# Shaping a minibinder against thiopurine S-methyltransferase

A phenylalanine, set in a loop just after two consecutive prolines, is the landmark of this site on thiopurine S-methyltransferase from Gammaproteobacteria. The starting binder is a three-helix design of 66 residues. All structures here are computed, and every effect on binding is an estimate that no experiment has checked.

Target sequence: MNEDWLERWQIGRIGWHEPEGNRNLQRHWTLTGRRVLVPLCGKTPDLLWLEARGNEVVGVELSEIAVVGFFEENDIPCERIDGDLVEYRATDRNISLFCGDYFAIDAGSFDAHYDRGALVAMPPALRPRYAEHTSSLLSDDAMQFVIAIEYDHEGCVGPPFSLPGPDLLALWPGLREHARIDDTRNAPPKFLEAGLQRLHEVVWITDDEVGG

Starting binder: SSEAIRAAEEKGDPGVIAYQLFTHMLEKHGGELSEETKAELRQLLEQIPKDNPEQIRELEKRRRAQ

Folding the sequences together gives this model.
Amino acid sequence: MNEDWLERWQIGRIGWHEPEGNRNLQRHWTLTGRRVLVPLCGKTPDLLWLEARGNEVVGVELSEIAVVGFFEENDIPCERIDGDLVEYRATDRNISLFCGDYFAIDAGSFDAHYDRGALVAMPPALRPRYAEHTSSLLSDDAMQFVIAIEYDHEGCVGPPFSLPGPDLLALWPGLREHARIDDTRNAPPKFLEAGLQRLHEVVWITDDEVGG
Amino acid sequence: SSEAIRAAEEKGDPGVIAYQLFTHMLEKHGGELSEETKAELRQLLEQIPKDNPEQIRELEKRRRAQ
Repeated sequence: MNEDWLERWQIGRIGWHEPEGNRNLQRHWTLTGRRVLVPLCGKTPDLLWLEARGNEVVGVELSEIAVVGFFEENDIPCERIDGDLVEYRATDRNISLFCGDYFAIDAGSFDAHYDRGALVAMPPALRPRYAEHTSSLLSDDAMQFVIAIEYDHEGCVGPPFSLPGPDLLALWPGLREHARIDDTRNAPPKFLEAGLQRLHEVVWITDDEVGG
Repeated sequence: SSEAIRAAEEKGDPGVIAYQLFTHMLEKHGGELSEETKAELRQLLEQIPKDNPEQIRELEKRRRAQ
């Protein structure tokens, strides 16, 4: 029973699990040598993928169980450092996870931001505060990589909450749509049961190349 | 094993993320939120367990054990 449930979870029967990491991150991320902020990161394997590309990766996650699980499941030795938030710093690679309140993090400035699962977990009322806090952690030239979920169906209420382009651009007007993938087959079961017909995963990246 | 299942259940489901975030926001940042926002978060917290019953039940068990 436990192994059968885990197998169903790992192969995506719950509709959201990505055991190899996000494919659109891997297709479209081009940055190296960056200090990357990953808010509300859970145990995502994306942390490993980003670091493997030559970045310093800093995740922030509320659940200590998830933070410890990340290091244990990946066999990564880490040290626990006390501070305003507890930092779990890998000793063999360039990954740190801060455990606690995202709105309390003070870990310097970041020159890249990977957002997946974080902003879409928020109803519209919380988005401005989250975006303002996130922006305060980013350098002026920071590159943002935001994975949005977009749907339009009266019976579907988040989480994940639909994040259409105009709403995202109200938060970070420098973003541009880079890819749009019909991801309806992987929609949460509750949305499919409500009659959802279309869901997109949309990749938004900071447009630094518009003529300056 | 039950450790592997716990780890999978802690992995990044948007409903689980939202549940933990909203609970935390109400507990730690409630004084900074409008009454309208707090009411919305409470309403969402009532609905999320209906959509994610196994994951939320396990999360609540772990919280009670701490």

Each variant is made from the best design so far, called the baseline, and compared with it. Replacements are always in the binder, and target residues are labelled as such.

## Variant 1: E9A + L21S

Both positions lie in helix 1. E9 has no lasting contact with the target, while L21 rests against target M122. Does E9A + L21S affect binding?

Result: It seems to, as predicted binding weakens sharply. The model finds no reliable placement for the binder. Trading a hydrophobic contact for a small polar serine is the likelier cause, although the two replacements are not separated.

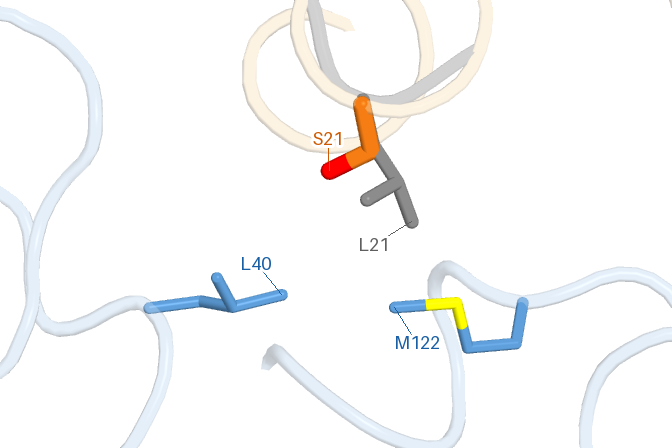
L21S beside target L40 and M122, with the old side chain gray, the new one orange and the target's residues blue. Here and below, any dashes link polar atoms that lie close in one sampled model; the discussion ignores those that don't recur across predictions.

## Variant 2: L21V + E32P

In helix 1, L21 touches target M122 and E32 forms a salt bridge with target R129. Would L21V + E32P be a stronger or a weaker candidate?

Result: Much weaker, the prediction suggests, and no convincing complex emerges. Valine may be too short to stand in for leucine, while proline removes the charge and can distort a helix. Either could be responsible.

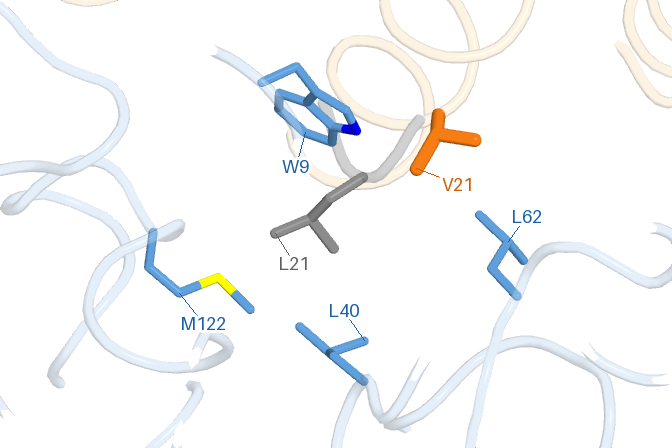
L21V with target W9, L40, L62 and M122.

## Variant 3: F22W

F22, in helix 1, nestles among target P123, L126 and F161. Is the F22W variant worse at binding than the baseline?

Result: Yes, it is predicted to be worse. The binder shifts, and W22 hydrogen-bonds to the backbone of target A121 while touching target P123, P159 and F161. Contact with target L126 is gone. The larger ring probably fits this patch less well, despite the added hydrogen bond.

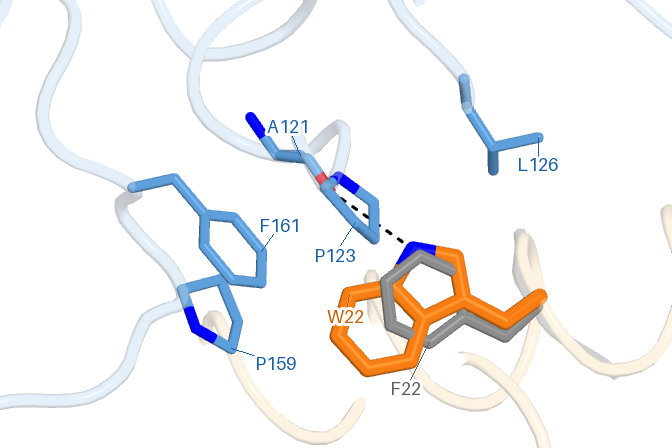
F22W among target A121, P123, L126, P159 and F161.

## Variant 4: M25W + L44V

M25 in helix 1 lies against target F103 and R129, and L44 in helix 2 against target P123 and F161. Is M25W + L44V favourable or unfavourable for binding?

Result: Unfavourable, as modelled. W25 hydrogen-bonds to target D101 and meets target F103, M122 and L126, while V44 keeps only target F161. The binder moves, gaining contacts through E40 and L41 but losing some at I17, L21 and F22. The bulky tryptophan may pry helix 1 from its seat, though the shorter valine could contribute.

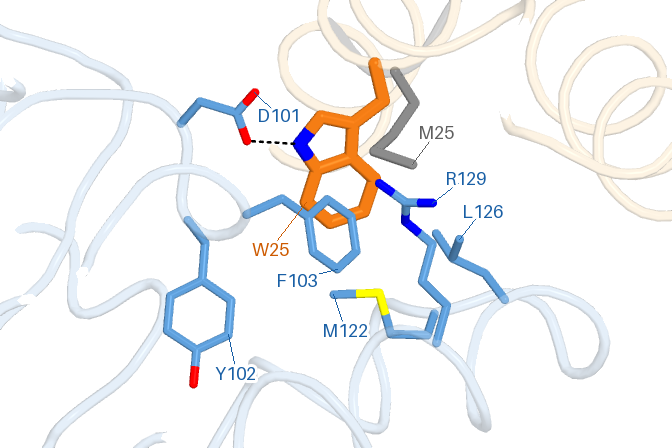
M25W near target D101, F103, M122, L126 and R129.

## Variant 5: E9D + M25A

Within helix 1, E9 has no steady partner, whereas M25 reaches target F103 and R129. Does E9D + M25A change how well the binder binds?

Result: Apparently so: computed binding falls steeply, and the binder's position becomes uncertain. Alanine cannot fill the space that methionine occupies, which is a plausible cause. Aspartate also suits a helix less well than glutamate.

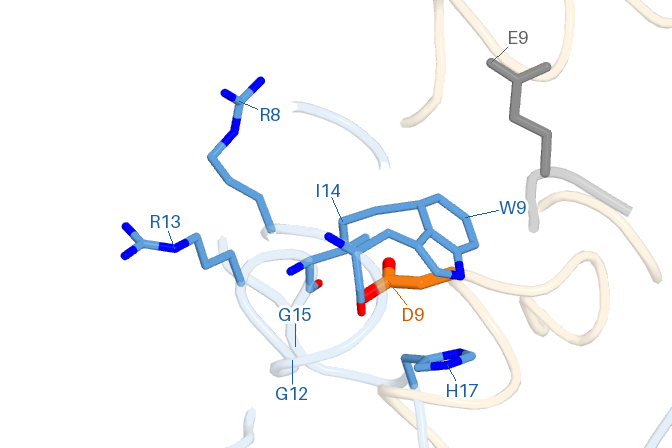
E9D, with the variant overlaid on the earlier design's pose, near target R8, W9, R13 and H17.

## Variant 6: L33K + E40R

The binder's loop residue L33 only grazes target L126 and R129, and E40 in helix 2 brushes target P123 and A125. Does L33K + E40R make a stronger or a weaker candidate?

Result: A far weaker one, by prediction, with no dependable bound arrangement. Two new positive charges near target R129 and its nonpolar neighbours may be poorly tolerated, but neither is tested alone.

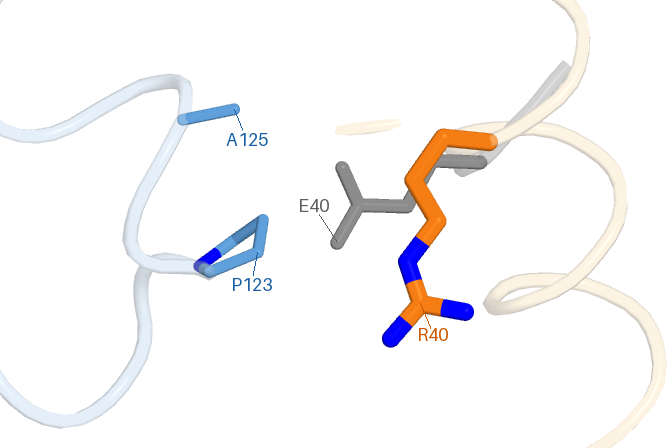
E40R next to target P123 and A125.

## Variant 7: K11G + L41R

K11 in helix 1 makes no consistent contact, and L41 in helix 2 leans on target L126. Is K11G + L41R worse at binding than the baseline?

Result: Yes, it is expected to be much worse. The model cannot place the binder with confidence. Arginine brings charge to a hydrophobic contact and glycine tends to loosen helices, so both may do harm.

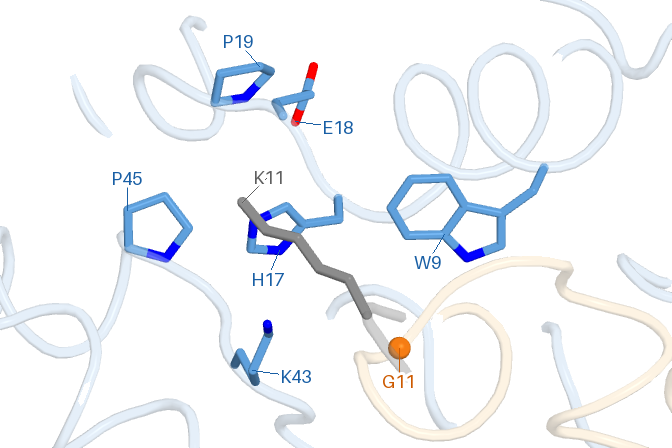
K11G near target H17, E18, P19 and K43.

## Variant 8: K11D

This replacement reverses the charge of K11, which has no regular partner on the target. Is K11D favourable or unfavourable?

Result: Favourable for predicted binding, and K11D enters the baseline. D11 has no regular partner either, so direct contacts do not explain the gain.

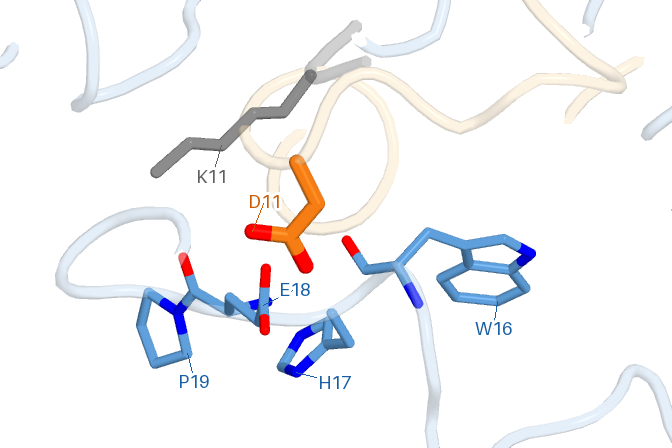
K11D, with the old binder overlaid on the new pose, near target W16, H17, E18 and P19.

## Variant 9: E9Q + H29I

E9 makes no steady contact. H29, further along helix 1, lies against target D101 and R129 and hydrogen-bonds to both. Does E9Q + H29I affect binding?

Result: It seems to: modelled binding is far weaker, and no trustworthy placement is found. Isoleucine's side chain cannot form hydrogen bonds, making H29I the main suspect, although E9Q is not ruled out.

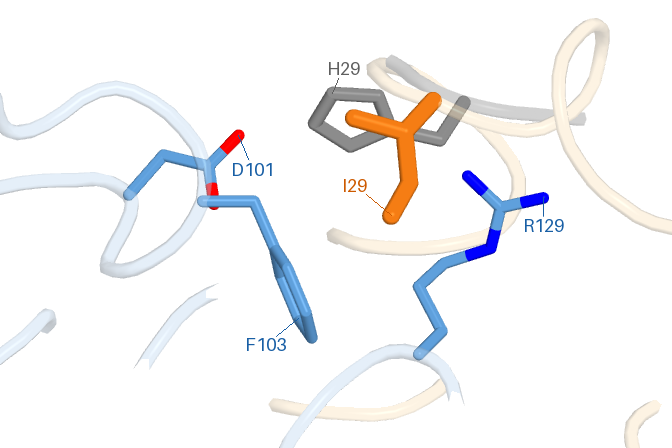
H29I with target D101, F103 and R129.

## Variant 10: L21E

Here L21, the helix 1 partner of target M122, changes on its own. Would L21E be a stronger or a weaker candidate?

Result: Far weaker in the prediction, which yields no well-defined complex. Burying a carboxylate against methionine is probably costly. Together with the serine and valine variants, this suggests that position 21 needs both the hydrophobicity and the reach of leucine.

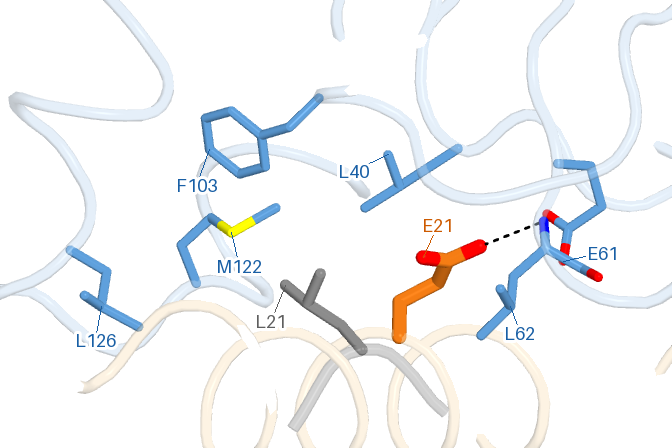
L21E among target L40, L62, F103, M122 and L126.

## Variant 11: D11H + D13E

In helix 1, D11 has no persistent contact and D13 just reaches target W16. Is D11H + D13E worse at binding than the baseline?

Result: No, it is predicted to be better, and both replacements carry forward. H11 now rests on target H17 and K43, and E13 settles against target W16. Both side chains are larger than aspartate, so the added reach may help, though their shares are unknown.

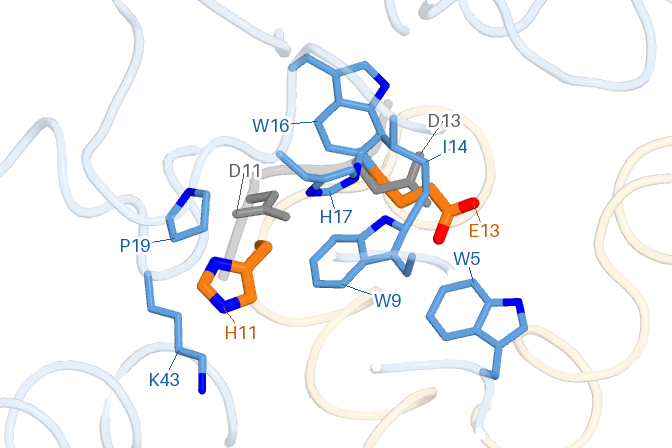
D11H + D13E near target W16, H17, P19 and K43.

## Variant 12: E13Q + I17S

In the baseline's first helix, E13 touches target W16, and I17 fits against target L40, G117 and A121. Is E13Q + I17S favourable or unfavourable for binding?

Result: Unfavourable, according to the model. The binder shifts, Q13 only skims target I14, and S17 holds no steady contact. Losing isoleucine's hydrophobic packing is a likely cause, perhaps compounded by the change at position 13.

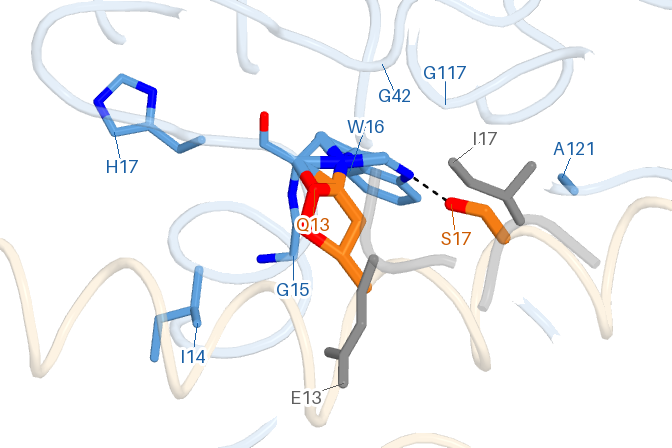
E13Q + I17S with target I14, W16, G117 and A121.

## Variant 13: P14I + N52F

P14 in helix 1 contacts target W16, P159 and P160. N52, in a binder loop, has no stable partner. Does P14I + N52F make a difference to binding?

Result: It seems to: predicted binding improves, and this becomes the baseline. The binder repositions, with I14 against target V120, A121 and P160, and F52 against target W5 and W9. A7 and H11 gain contacts with target N186 and A187, respectively, while L44 leaves target P123 and E10 approaches the like-charged target E201. The new hydrophobic packing plausibly outweighs those costs, but neither replacement can take sole credit.

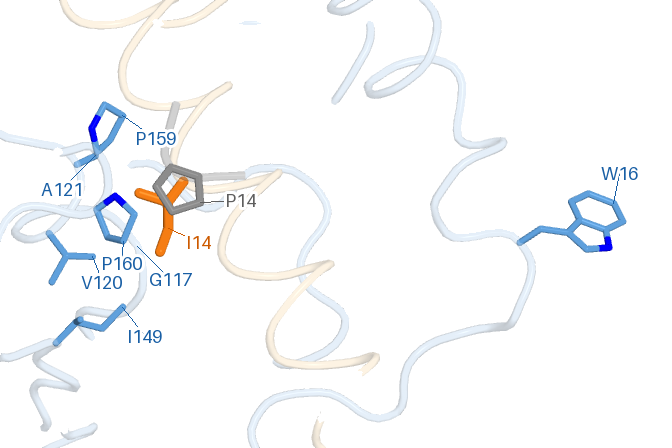
P14I among target W16, V120, A121, P159 and P160.

## Variant 14: E13I + E54Q

E13 now sits at the fringe of target W9, G42, K43 and R116. E54 in helix 3 touches target P189 and lies near the negative charge of target E193. Is E13I + E54Q a stronger or a weaker candidate?

Result: Weaker, the model suggests. Yet I13 meets target W9, Q54 keeps target P189 and hydrogen-bonds to target E193, and H11 gains a hydrogen bond to the backbone of target N186. These seemingly helpful contacts do not account for the decline.

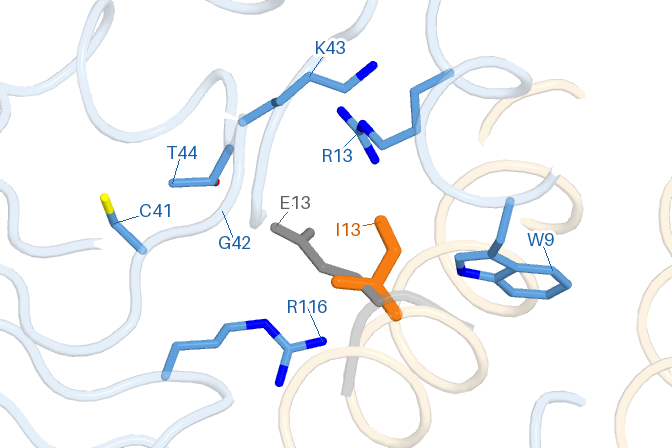
E13I near target W9, G42, K43, T44 and R116.

## Variant 15: Q20N + E40Y

Q20 in helix 1 touches target L6 and hydrogen-bonds to target Q10, while E40 in helix 2 lies on target P123. Does Q20N + E40Y bind worse than the baseline?

Result: No, it is expected to bind better, and both replacements are kept. N20 lightly contacts target L62 and S63, and Y40 stays on target P123. Elsewhere, E13 gains a hydrogen bond to the backbone of target T44, F52 meets target P159, and R62 meets target I65. The binder's V16 and Y19 lose contacts with target W5, L6 and W9. The benefit may come from a less polar partner for target P123, or from this wider rearrangement.

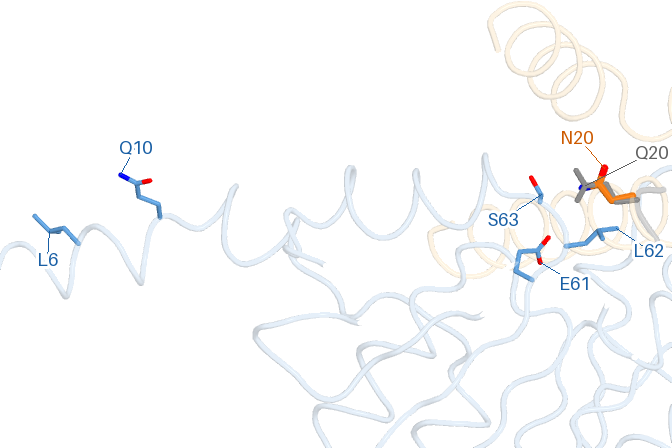
Q20N with target L6, Q10, L62 and S63.

## Variant 16: A18Y + F52D

A18 in helix 1 tucks against target A121 and P159, and the binder's loop residue F52 touches the same proline. Is A18Y + F52D favourable or unfavourable?

Result: Strongly unfavourable for predicted binding. Y18 contacts target A121, P159 and P160, and D52 lies by target W9. The binder shifts, adding contacts at L21, F22 and M25 but parting A7 and H11 from target N186 and A187. Tyrosine may be too large for alanine's niche, and aspartate gives up a hydrophobic contact; either may drive the loss.

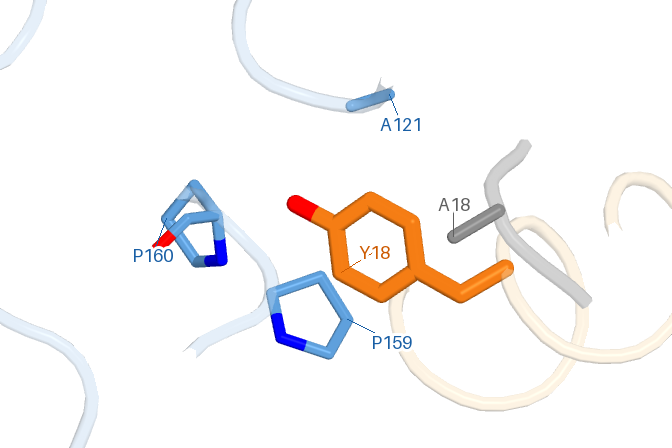
A18Y beside target A121, P159 and P160.

## Variant 17: H29Y

H29 in helix 1 hydrogen-bonds to target D101 and R129, and presses against both as well as target F103. Does H29Y affect binding?

Result: It appears to, with computed binding weakening. Y29 keeps the packing and the bond to target D101, but not the bond to target R129. Among other changes, K28 gains a salt bridge to target D101, and E13 loses a hydrogen bond to the backbone of target K43. Histidine's compact ring probably links the two charged partners best, which also fits the isoleucine variant.

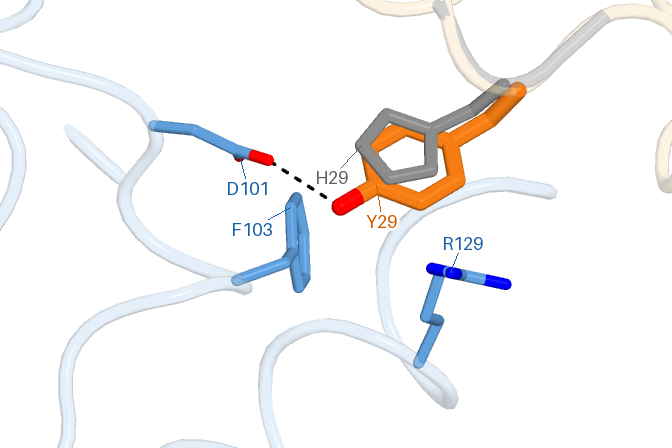
H29Y with target D101, F103 and R129.

## Variant 18: Y40M

Y40 in helix 2 rests on target P123. Would Y40M be a stronger or a weaker candidate?

Result: Neither; predicted binding is about the same, and the baseline keeps tyrosine. M40 touches the same proline, suggesting that this contact does not require an aromatic ring.

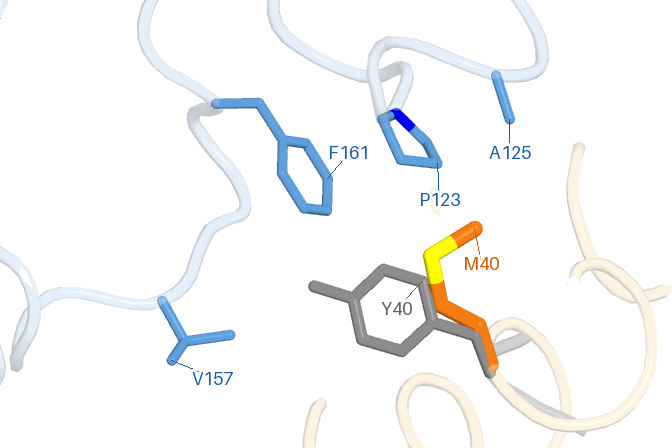
Y40M near target P123, A125, V157 and F161.

## The best design

Variant 15 is the best overall, with a confidently modelled interface and much better predicted binding than the starting binder. Relative to the start, it carries K11H + D13E + P14I + Q20N + E40Y + N52F.

Final sequence: SSEAIRAAEEHGEIGVIAYNLFTHMLEKHGGELSEETKAYLRQLLEQIPKDFPEQIRELEKRRRAQ

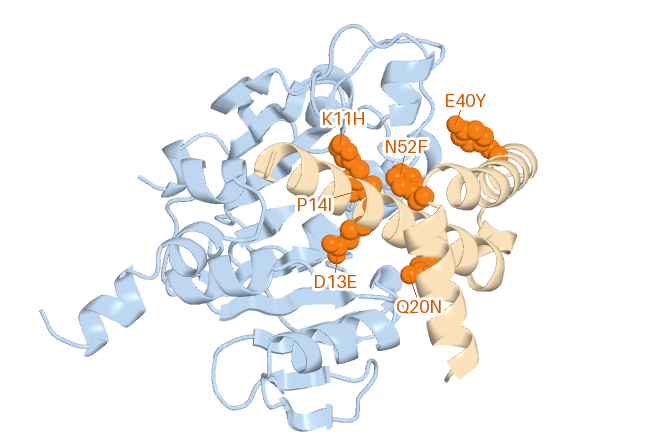
The whole final complex, with the target pale blue, the binder pale orange and the side chains that differ from the start as orange spheres.

## What this target wants from a binder

The predictions favour a closely fitted hydrophobic face on helix 1. I14, I17 and A18 gather around target A121, L21 meets target L40 and M122, F22 meets target P123, L126 and F161, and M25 covers target F103. Size appears to matter in both directions: variants with smaller residues at 17, 21 or 25 fare worse, as do those with bulkier ones at 18, 22 or 25. Along this face, only L21E and F22W are tested alone, so the other preferences are less certain.

Beside that face, target D101 and R129 appear to want polar partners. H24 hydrogen-bonds to the aspartate, E32 pairs with the arginine, and H29 bridges both, a role that tyrosine does not reproduce.

The modelled gains come mostly from the edges of the interface and mostly in pairs: histidine at 11 with glutamate at 13, isoleucine at 14 with phenylalanine at 52, and asparagine at 20 with tyrosine at 40, where methionine serves about equally well.

The predictions argue against a negative charge at 21, tryptophan at 22 and loss of the histidine at 29, and more tentatively against proline at 32 or positive charge at 33, 40 and 41. They favour preserving the central fit while extending the edges, since extra contacts often fail to repay a disturbance at the centre.